# A nanobody against ribosomal protein bL20

A glutamate projects from a helix of large ribosomal subunit protein bL20 of Thermosipho africanus, offering a charged group beside a largely hydrophobic patch. A nanobody is modelled against this site. Structures and changes in binding alike are computed here, not measured.

Target: MRVKNAVNAKKKRRKILKAVKGYHGALSRRYRLAKQAYIKAKKHAYVGRKLKKRDFRKLWITRINIAARNEGLKYNELIHGLKLAGVAINRKMLSELAVNDPESFKEYVNIAKQAIGK

Starting nanobody: QVQLVESGGGMVQPGGSLRLSCAASGFNFEAFSMSWVRRAPGKGPEWVSTIYGGSGRTYYADSVKGRFTISRDNAKNTLYLQMNSLKPEDTALYYCARTLPLSRGRFLFLHWGQGTQVTVSS

Structure prediction before any mutation:
């Protein structure tokens, strides 16, 4: 009885050690390579989304600036005046007003002019 | 600075009429959109109507279309709301608001008056 239990424990220990050696040797390399590729692909997707947002913002700013200059303000004057007046509107919505609803955009220009003393 | 003073509220029977007024000062009234907003007892604010600064284009909540008329007199810096065919559910505190449009049917409200009470009792 005692000999049987001792043999089983030693046999079990050897089996675990062999499995761990083979496992870490091959799968660790494949896992590490797959993880690196996954992280790299996730990083590239994140950077691509950031660049698209920046490009749309430049377009919005250009549209806002053109429309503001038609009403006698520079872009920076409009944004500063809206900030002084406490008007919370993002560049996307302001750009959409400039293109699609010039009447409403003019109201934003007028409140900015009043705030900066023009 | 900016002041908005509502008046013309009161008690009226169902089917009656009232004309609300809002005297505005401290800004270029004709350049800005103006709105009426109401607050019924136990409820949050409900947009009623807007008149645009430039074109004078008007918009109404579905609940008041055909019964209420928004107008303005830019020479007097005064906003009006003609309320006809009044119903008990029109009972509220009515506010005049200086407004900037965001999109059709959506508005920023910059400044508010104190409100005028309208009570429609059967």
């Amino acid at each position: 009885m005692r000999v049987k239990n001792a043999v089983n424990a030693k046999k079990k220990r050897r089996k675990i050690l062999k499995a761990v050696k083979g496992y870490h040797g091959a799968l660790s390399r494949r896992y590490r390579l797959a993880k690196q590729a996954y992280i790299k692909a996730k990083k590239h997707a994140y950077v691509g989304r950031k660049l698209k947002k920046r490009d749309f913002r430049k377009l919005w700013i250009t549209r806002i600036n053109i429309a503001a200059r038609n009403e006698g303000l520079k872009y920076n004057e409009l944004i500063h005046g809206l900030k002084l007046a406490g008007v919370a509107i993002n560049r996307k919505m302001l750009s959409e007003l400039a293109v699609n609803d010039p009447e409403s955009f003019k109201e934003y220009v007028n409140i900015a002019k009043q705030a900066i003393g023009k | 600075q900016v002041q908005l003073v509502e008046s013309g509220g009161g008690m009226v029977q169902p089917g009656g009429s009232l004309r609300l007024s809002c005297a505005a000062s401290g800004f270029n009234f004709e350049a800005f959109s103006m709105s009426w907003v109401r607050r019924a007892p136990g409820k949050g604010p409900e947009w009623v109507s807007t008149i645009y600064g430039g074109s004078g284009r008007t918009y109404y909540a579905d609940s008041v279309k055909g019964r209420f008329t928004i107008s303005r007199d830019n020479a007097k810096n005064t906003l009006y709301l003609q309320m006809n065919s009044l119903k008990p559910e029109d009972t509220a505190l009515y506010y005049c608001a200086r407004t900037l449009p965001l999109s059709r049917g959506r508005f920023l409200f910059l400044h508010w008056g104190q409100g005028t009470q309208v009570t429609v009792s059967s």

Numbering is sequential along each chain, with no antibody scheme. Initially, binder S33 and G53 hydrogen-bond to that glutamate, target E107, while CDR3 residues L100, P101 and L102 cover target V87, M93 and Y108. Every replacement is in the binder.

## The CDR1 edge and its neighbouring loops

Step 1. Versus the starting design, A31->V with S103->G is predicted to bind far better. A31 only grazes target E107 and N110, whereas valine, in a shifted pose, rests against I111 and Q114. G103 brushes target L97 and D101, where serine has no lasting contact. Added hydrophobic surface and a more flexible CDR3 may both contribute. This becomes the current lead.

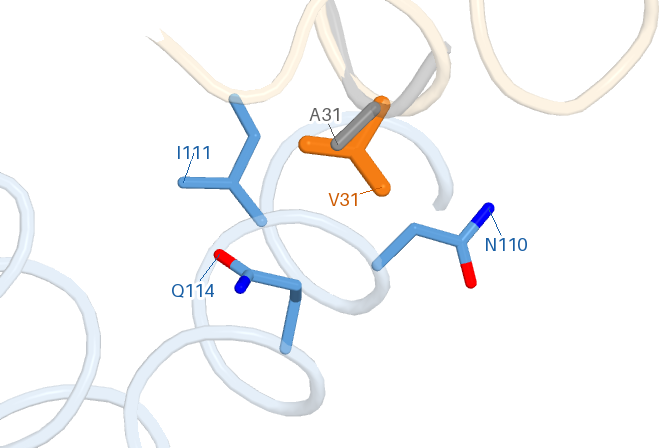
A31->V by target N110, I111 and Q114, with the old binder overlaid on the new pose (old side chain gray, new orange, target blue). Dashes in these pictures mark polar contacts in a single prediction; only those that persist from model to model count as bonds in the text.

Step 2. Bearing Y52->S and L100->M, the binder is expected to hold the target far less strongly. Serine gives up the tyrosine's contact with target E103 and hydrogen bond to S104. Methionine keeps target V87 and Y108 and adds I111, but extra reach need not mean better fit. Neither is kept.

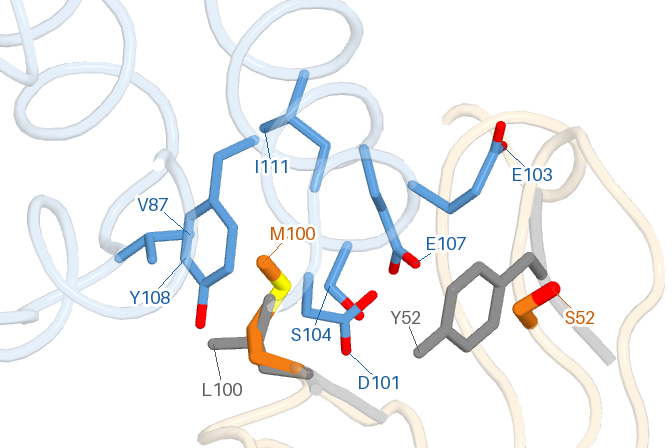
L100->M and Y52->S, with target V87, E103, S104, E107, Y108 and I111.

## The CDR3 proline and the CDR2 turn

Step 3. For N28->H, P101->L and L102->M together, predicted binding is far weaker than the current lead's. The original residues meet target Q114, Y108 and M93 respectively, with proline also touching S104 and E107. The variant cannot be placed reliably, so the cause is unresolved.

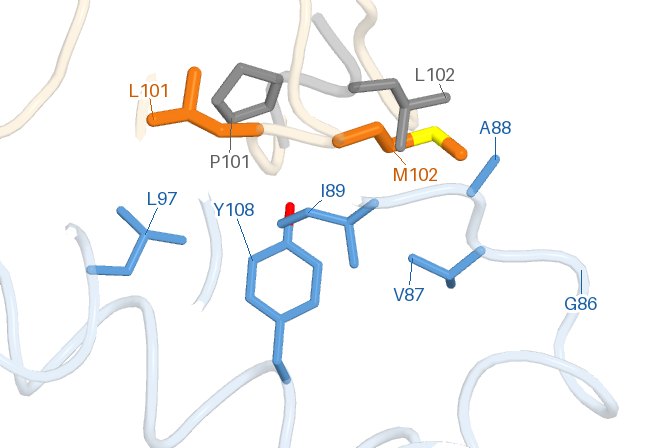
L102->M and P101->L near target V87, I89, L97 and Y108, with the old binder overlaid on the new pose.

Step 4. A quick look at G53->Y with P101->V suggests a large loss in predicted binding. In the current lead, these positions make backbone hydrogen bonds to target E107 and Y108 respectively. Both loops might change shape, but no trustworthy pose emerges to show it.

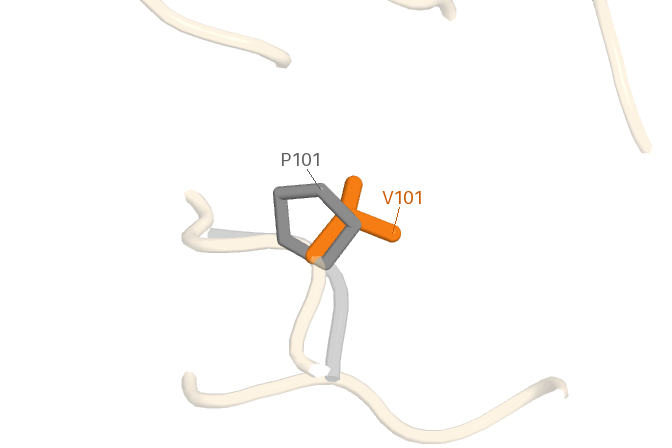
P101->V, with the old binder overlaid on the new pose and no target residue near enough to draw.

Step 5. If the binder acquires E30->D, G53->A and G54->V, the modelled complex becomes slightly more stable. Both CDR2 positions keep their backbone hydrogen bonds to target E107, and valine adds packing against E107 and N110. That plausibly supplies the small gain, since neither acid at binder position 30 makes a steady contact. All three carry forward.

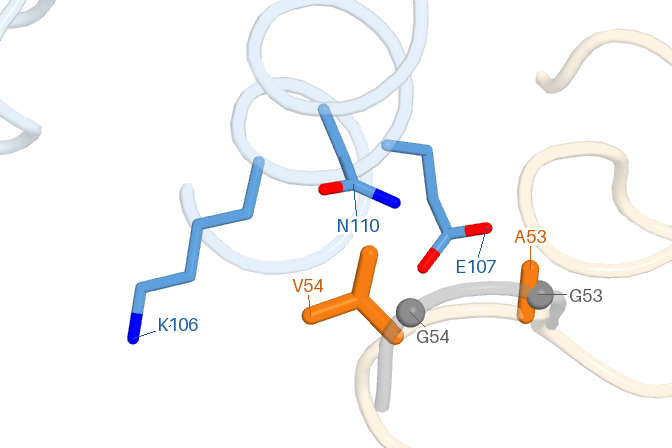
G54->V and G53->A beside target K106, E107 and N110.

Step 6. The complex carrying Y52->S and L110->D is predicted to be tighter, and this variant becomes the current lead. Serine again sheds the ring's contacts, while aspartate, unlike leucine, just reaches target G86. Binder S33 regains a backbone hydrogen bond to target E107 as A53 and V54 lose theirs. The tyrosine is thus dispensable here, which casts suspicion on L100->M in step 2, although the backgrounds differ.

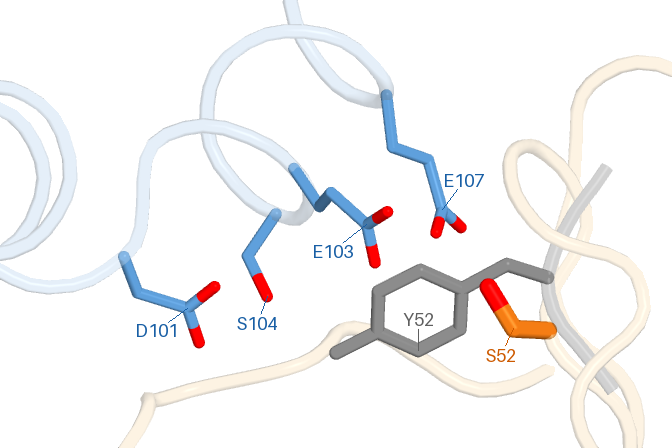
Y52->S beside target D101, E103, S104 and E107.

## The hydrophobic patch and its borders

Step 7. Versus the current lead, L100->Y with P101->V is computed to bind far worse. Leucine and proline together cover target V87, S104, E107 and Y108. A bulky ring and a less constrained backbone may spoil that fit, though the new contacts are too uncertain to read.

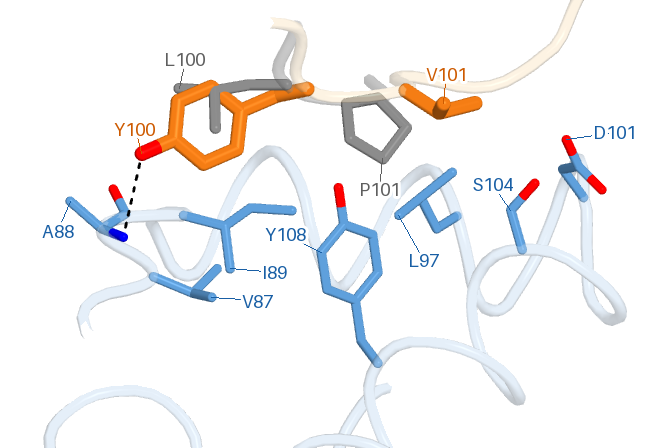
P101->V and L100->Y near target V87, S104 and Y108, with the old binder overlaid on the new pose.

Step 8. With S33->Y, G103->R and R104->Y, the binder's expected affinity falls sharply. S33 hydrogen-bonds to target E107, G103 skims the surface, and binder R104 has no steady partner. Crowding at the two small positions is conceivable, but there is no dependable pose to confirm it.

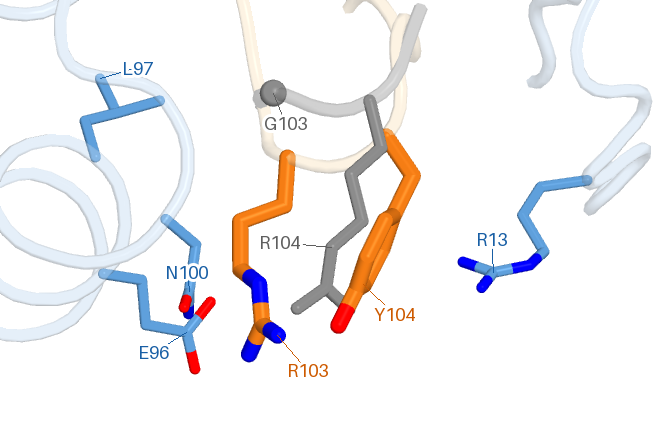
G103->R and R104->Y near target R13, E96, L97 and N100, with the old binder overlaid on the new pose.

Step 9. Assessed for binding, the V31->Q and L100->I variant is predicted to be far weaker. Valine lies against target N110 and I111, and leucine against V87 and Y108. Glutamine adds polarity and isoleucine moves a branch toward the backbone; with the new placement unsettled, either could be responsible.

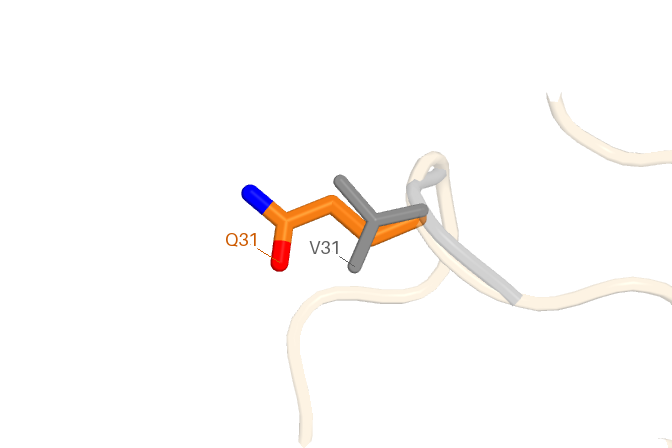
V31->Q, with the old binder overlaid on the new pose and no target residue within drawing range.

Step 10. V31->Y, V54->Y and P101->L together seem to hurt modelled binding. The pose shifts: Y31 leaves target N110 and gains A85 and A115, while Y54 leaves target K106 for N110 and Q114. L101 preserves the backbone hydrogen bond to target Y108 but loses E107. Binder S33 also loses its hydrogen bonds to that glutamate, a plausible cost of the shift.

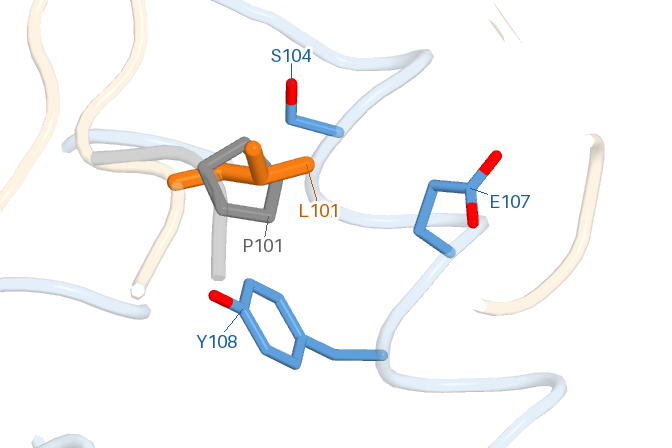
P101->L with target S104, E107 and Y108.

Step 11. Given L100->I and G103->R, the complex is expected to be far less stable. Isoleucine still meets target V87 and Y108, and arginine trades glycine's glancing contacts with target L97 and D101 for one with M93. These modest differences do not explain so large a loss.

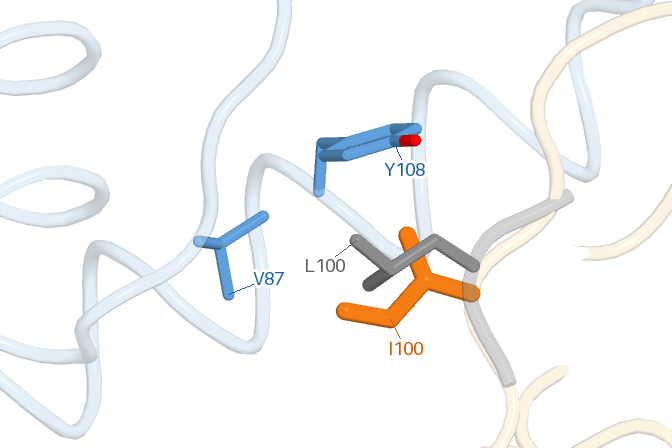
L100->I against target V87 and Y108.

Step 12. The complex with V54->N, R98->L and L102->V is predicted to be far looser than the current lead's. Asparagine lets go of target K106 and E107, and L98 loses arginine's faint contact with target A85, G86 and V87. V102 still reaches target M93. Binder S33 and P101 also lose contacts with E107, suggesting a weakened grip that a new salt bridge, binder R57 to target D101, cannot offset.

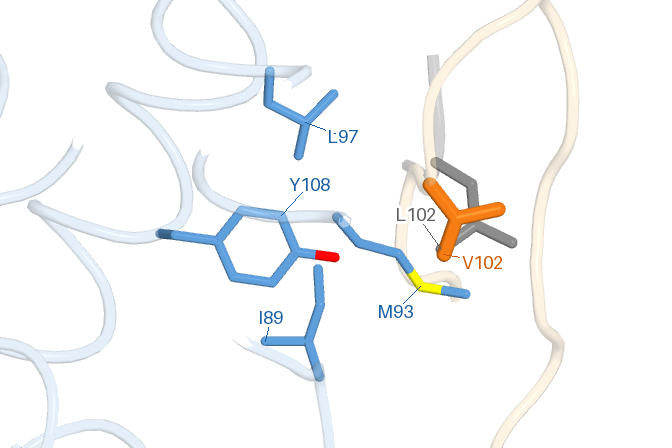
L102->V among target I89, M93, L97 and Y108.

## Around the target glutamate

Step 13. Against the current lead, D30->E with S33->A is predicted to bind worse. E30 gains only a light touch on target Q114. Alanine lacks serine's hydroxyl, and both the side-chain and backbone hydrogen bonds to target E107 disappear. That is the likelier cause, though it is not isolated.

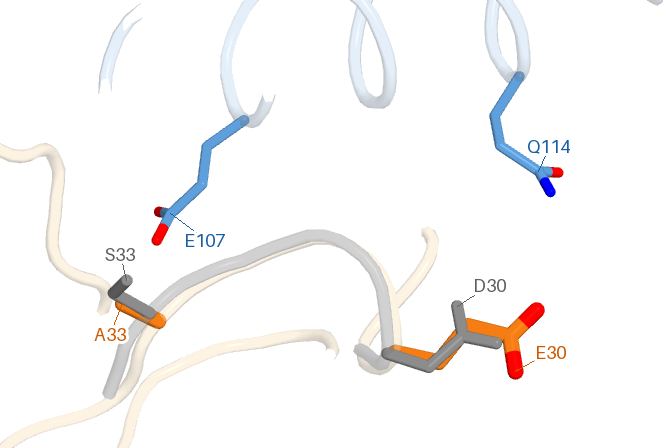
S33->A and D30->E with target E107 and Q114.

Step 14. Carrying S33->N, L100->I and P101->K, the binder is modelled to bind far less strongly. These positions supply hydrogen bonds to target E107 and Y108 and cover V87. The variant finds no convincing placement, so the damage cannot be apportioned.

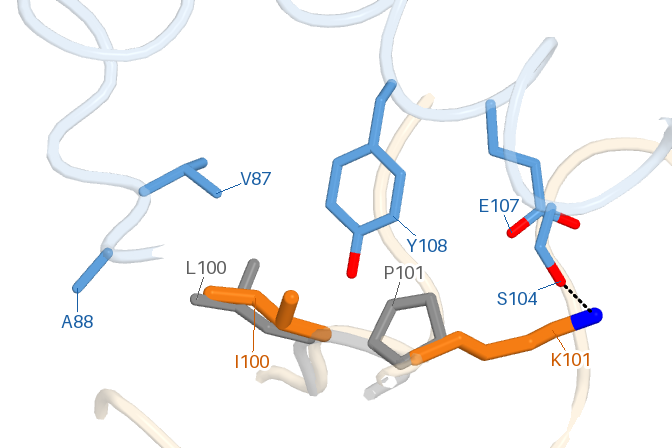
P101->K and L100->I near target V87, S104, E107 and Y108, with the old binder overlaid on the new pose.

Step 15. For F32->Y with V54->T, computed binding is weaker than the current lead's. Tyrosine keeps target I111 but loses V87; threonine keeps target K106 but loses E107. Each puts a hydroxyl on a nonpolar side chain, which may disturb packing. A new salt bridge from binder R106 to target E96 does not compensate.

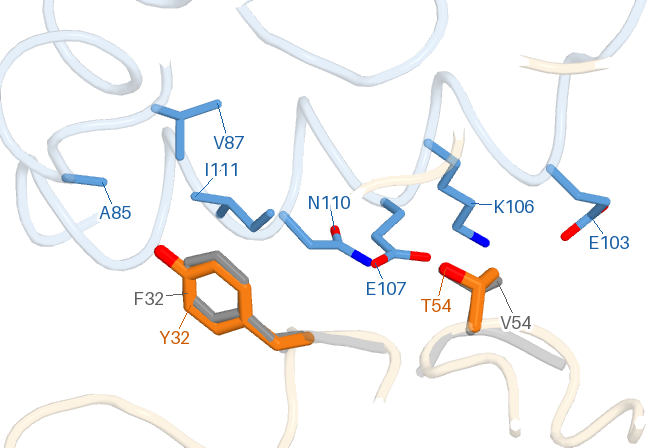
V54->T and F32->Y with target V87, K106, E107 and I111.

Step 16. N28->Q, P101->M and G103->R appear to hurt predicted binding greatly. N28 normally leans on target Q114, proline sits against target Y108, and glycine skirts target L97. No reliable pose shows what replaces these contacts, and the current lead stands.

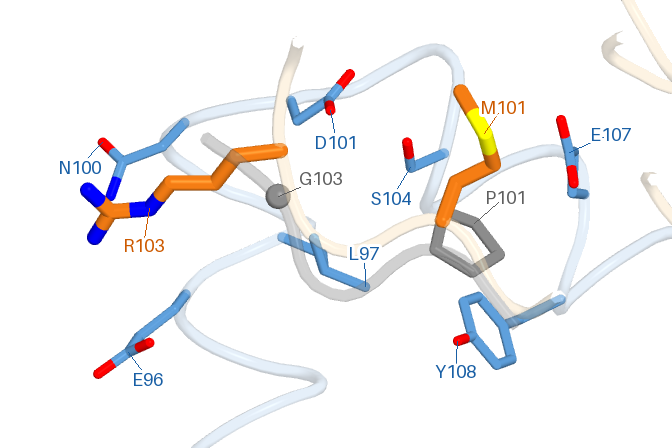
P101->M and G103->R near target L97, D101, S104, E107 and Y108, with the old binder overlaid on the new pose.

## The whole interface

The best design comes from step 6 and carries E30->D, A31->V, Y52->S, G53->A, G54->V, S103->G and L110->D. It is predicted to bind far better than the start, with a confidently modelled interface.

Final nanobody: QVQLVESGGGMVQPGGSLRLSCAASGFNFDVFSMSWVRRAPGKGPEWVSTISAVSGRTYYADSVKGRFTISRDNAKNTLYLQMNSLKPEDTALYYCARTLPLGRGRFLFDHWGQGTQVTVSS

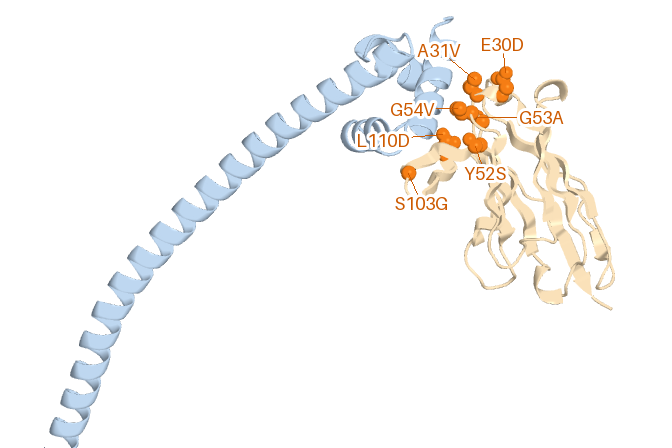
The final complex, with the target pale blue, the binder pale orange and side chains that differ from the start as orange spheres.

The predictions favor a binder that hydrogen-bonds to target E107 through serine at 33 and flanks it with compact nonpolar side chains at 53 and 54. In CDR1, they favor valine at 31 and phenylalanine at 32 over target I111 and V87, with binder N28 beside target Q114. In CDR3, they favor leucine at 100 against target V87 and Y108, proline at 101 with its backbone bond to Y108, leucine at 102 against target M93, and glycine at 103.

They disfavor replacing binder S33, L100 or P101, putting arginine at 103, or adding polar groups at 31, 32 and 54. Every such variant fares worse, though always alongside other replacements, so individual blame remains an inference. Overall, the models favor a close nonpolar fit around a hydrogen-bonded glutamate over extra salt bridges at the rim.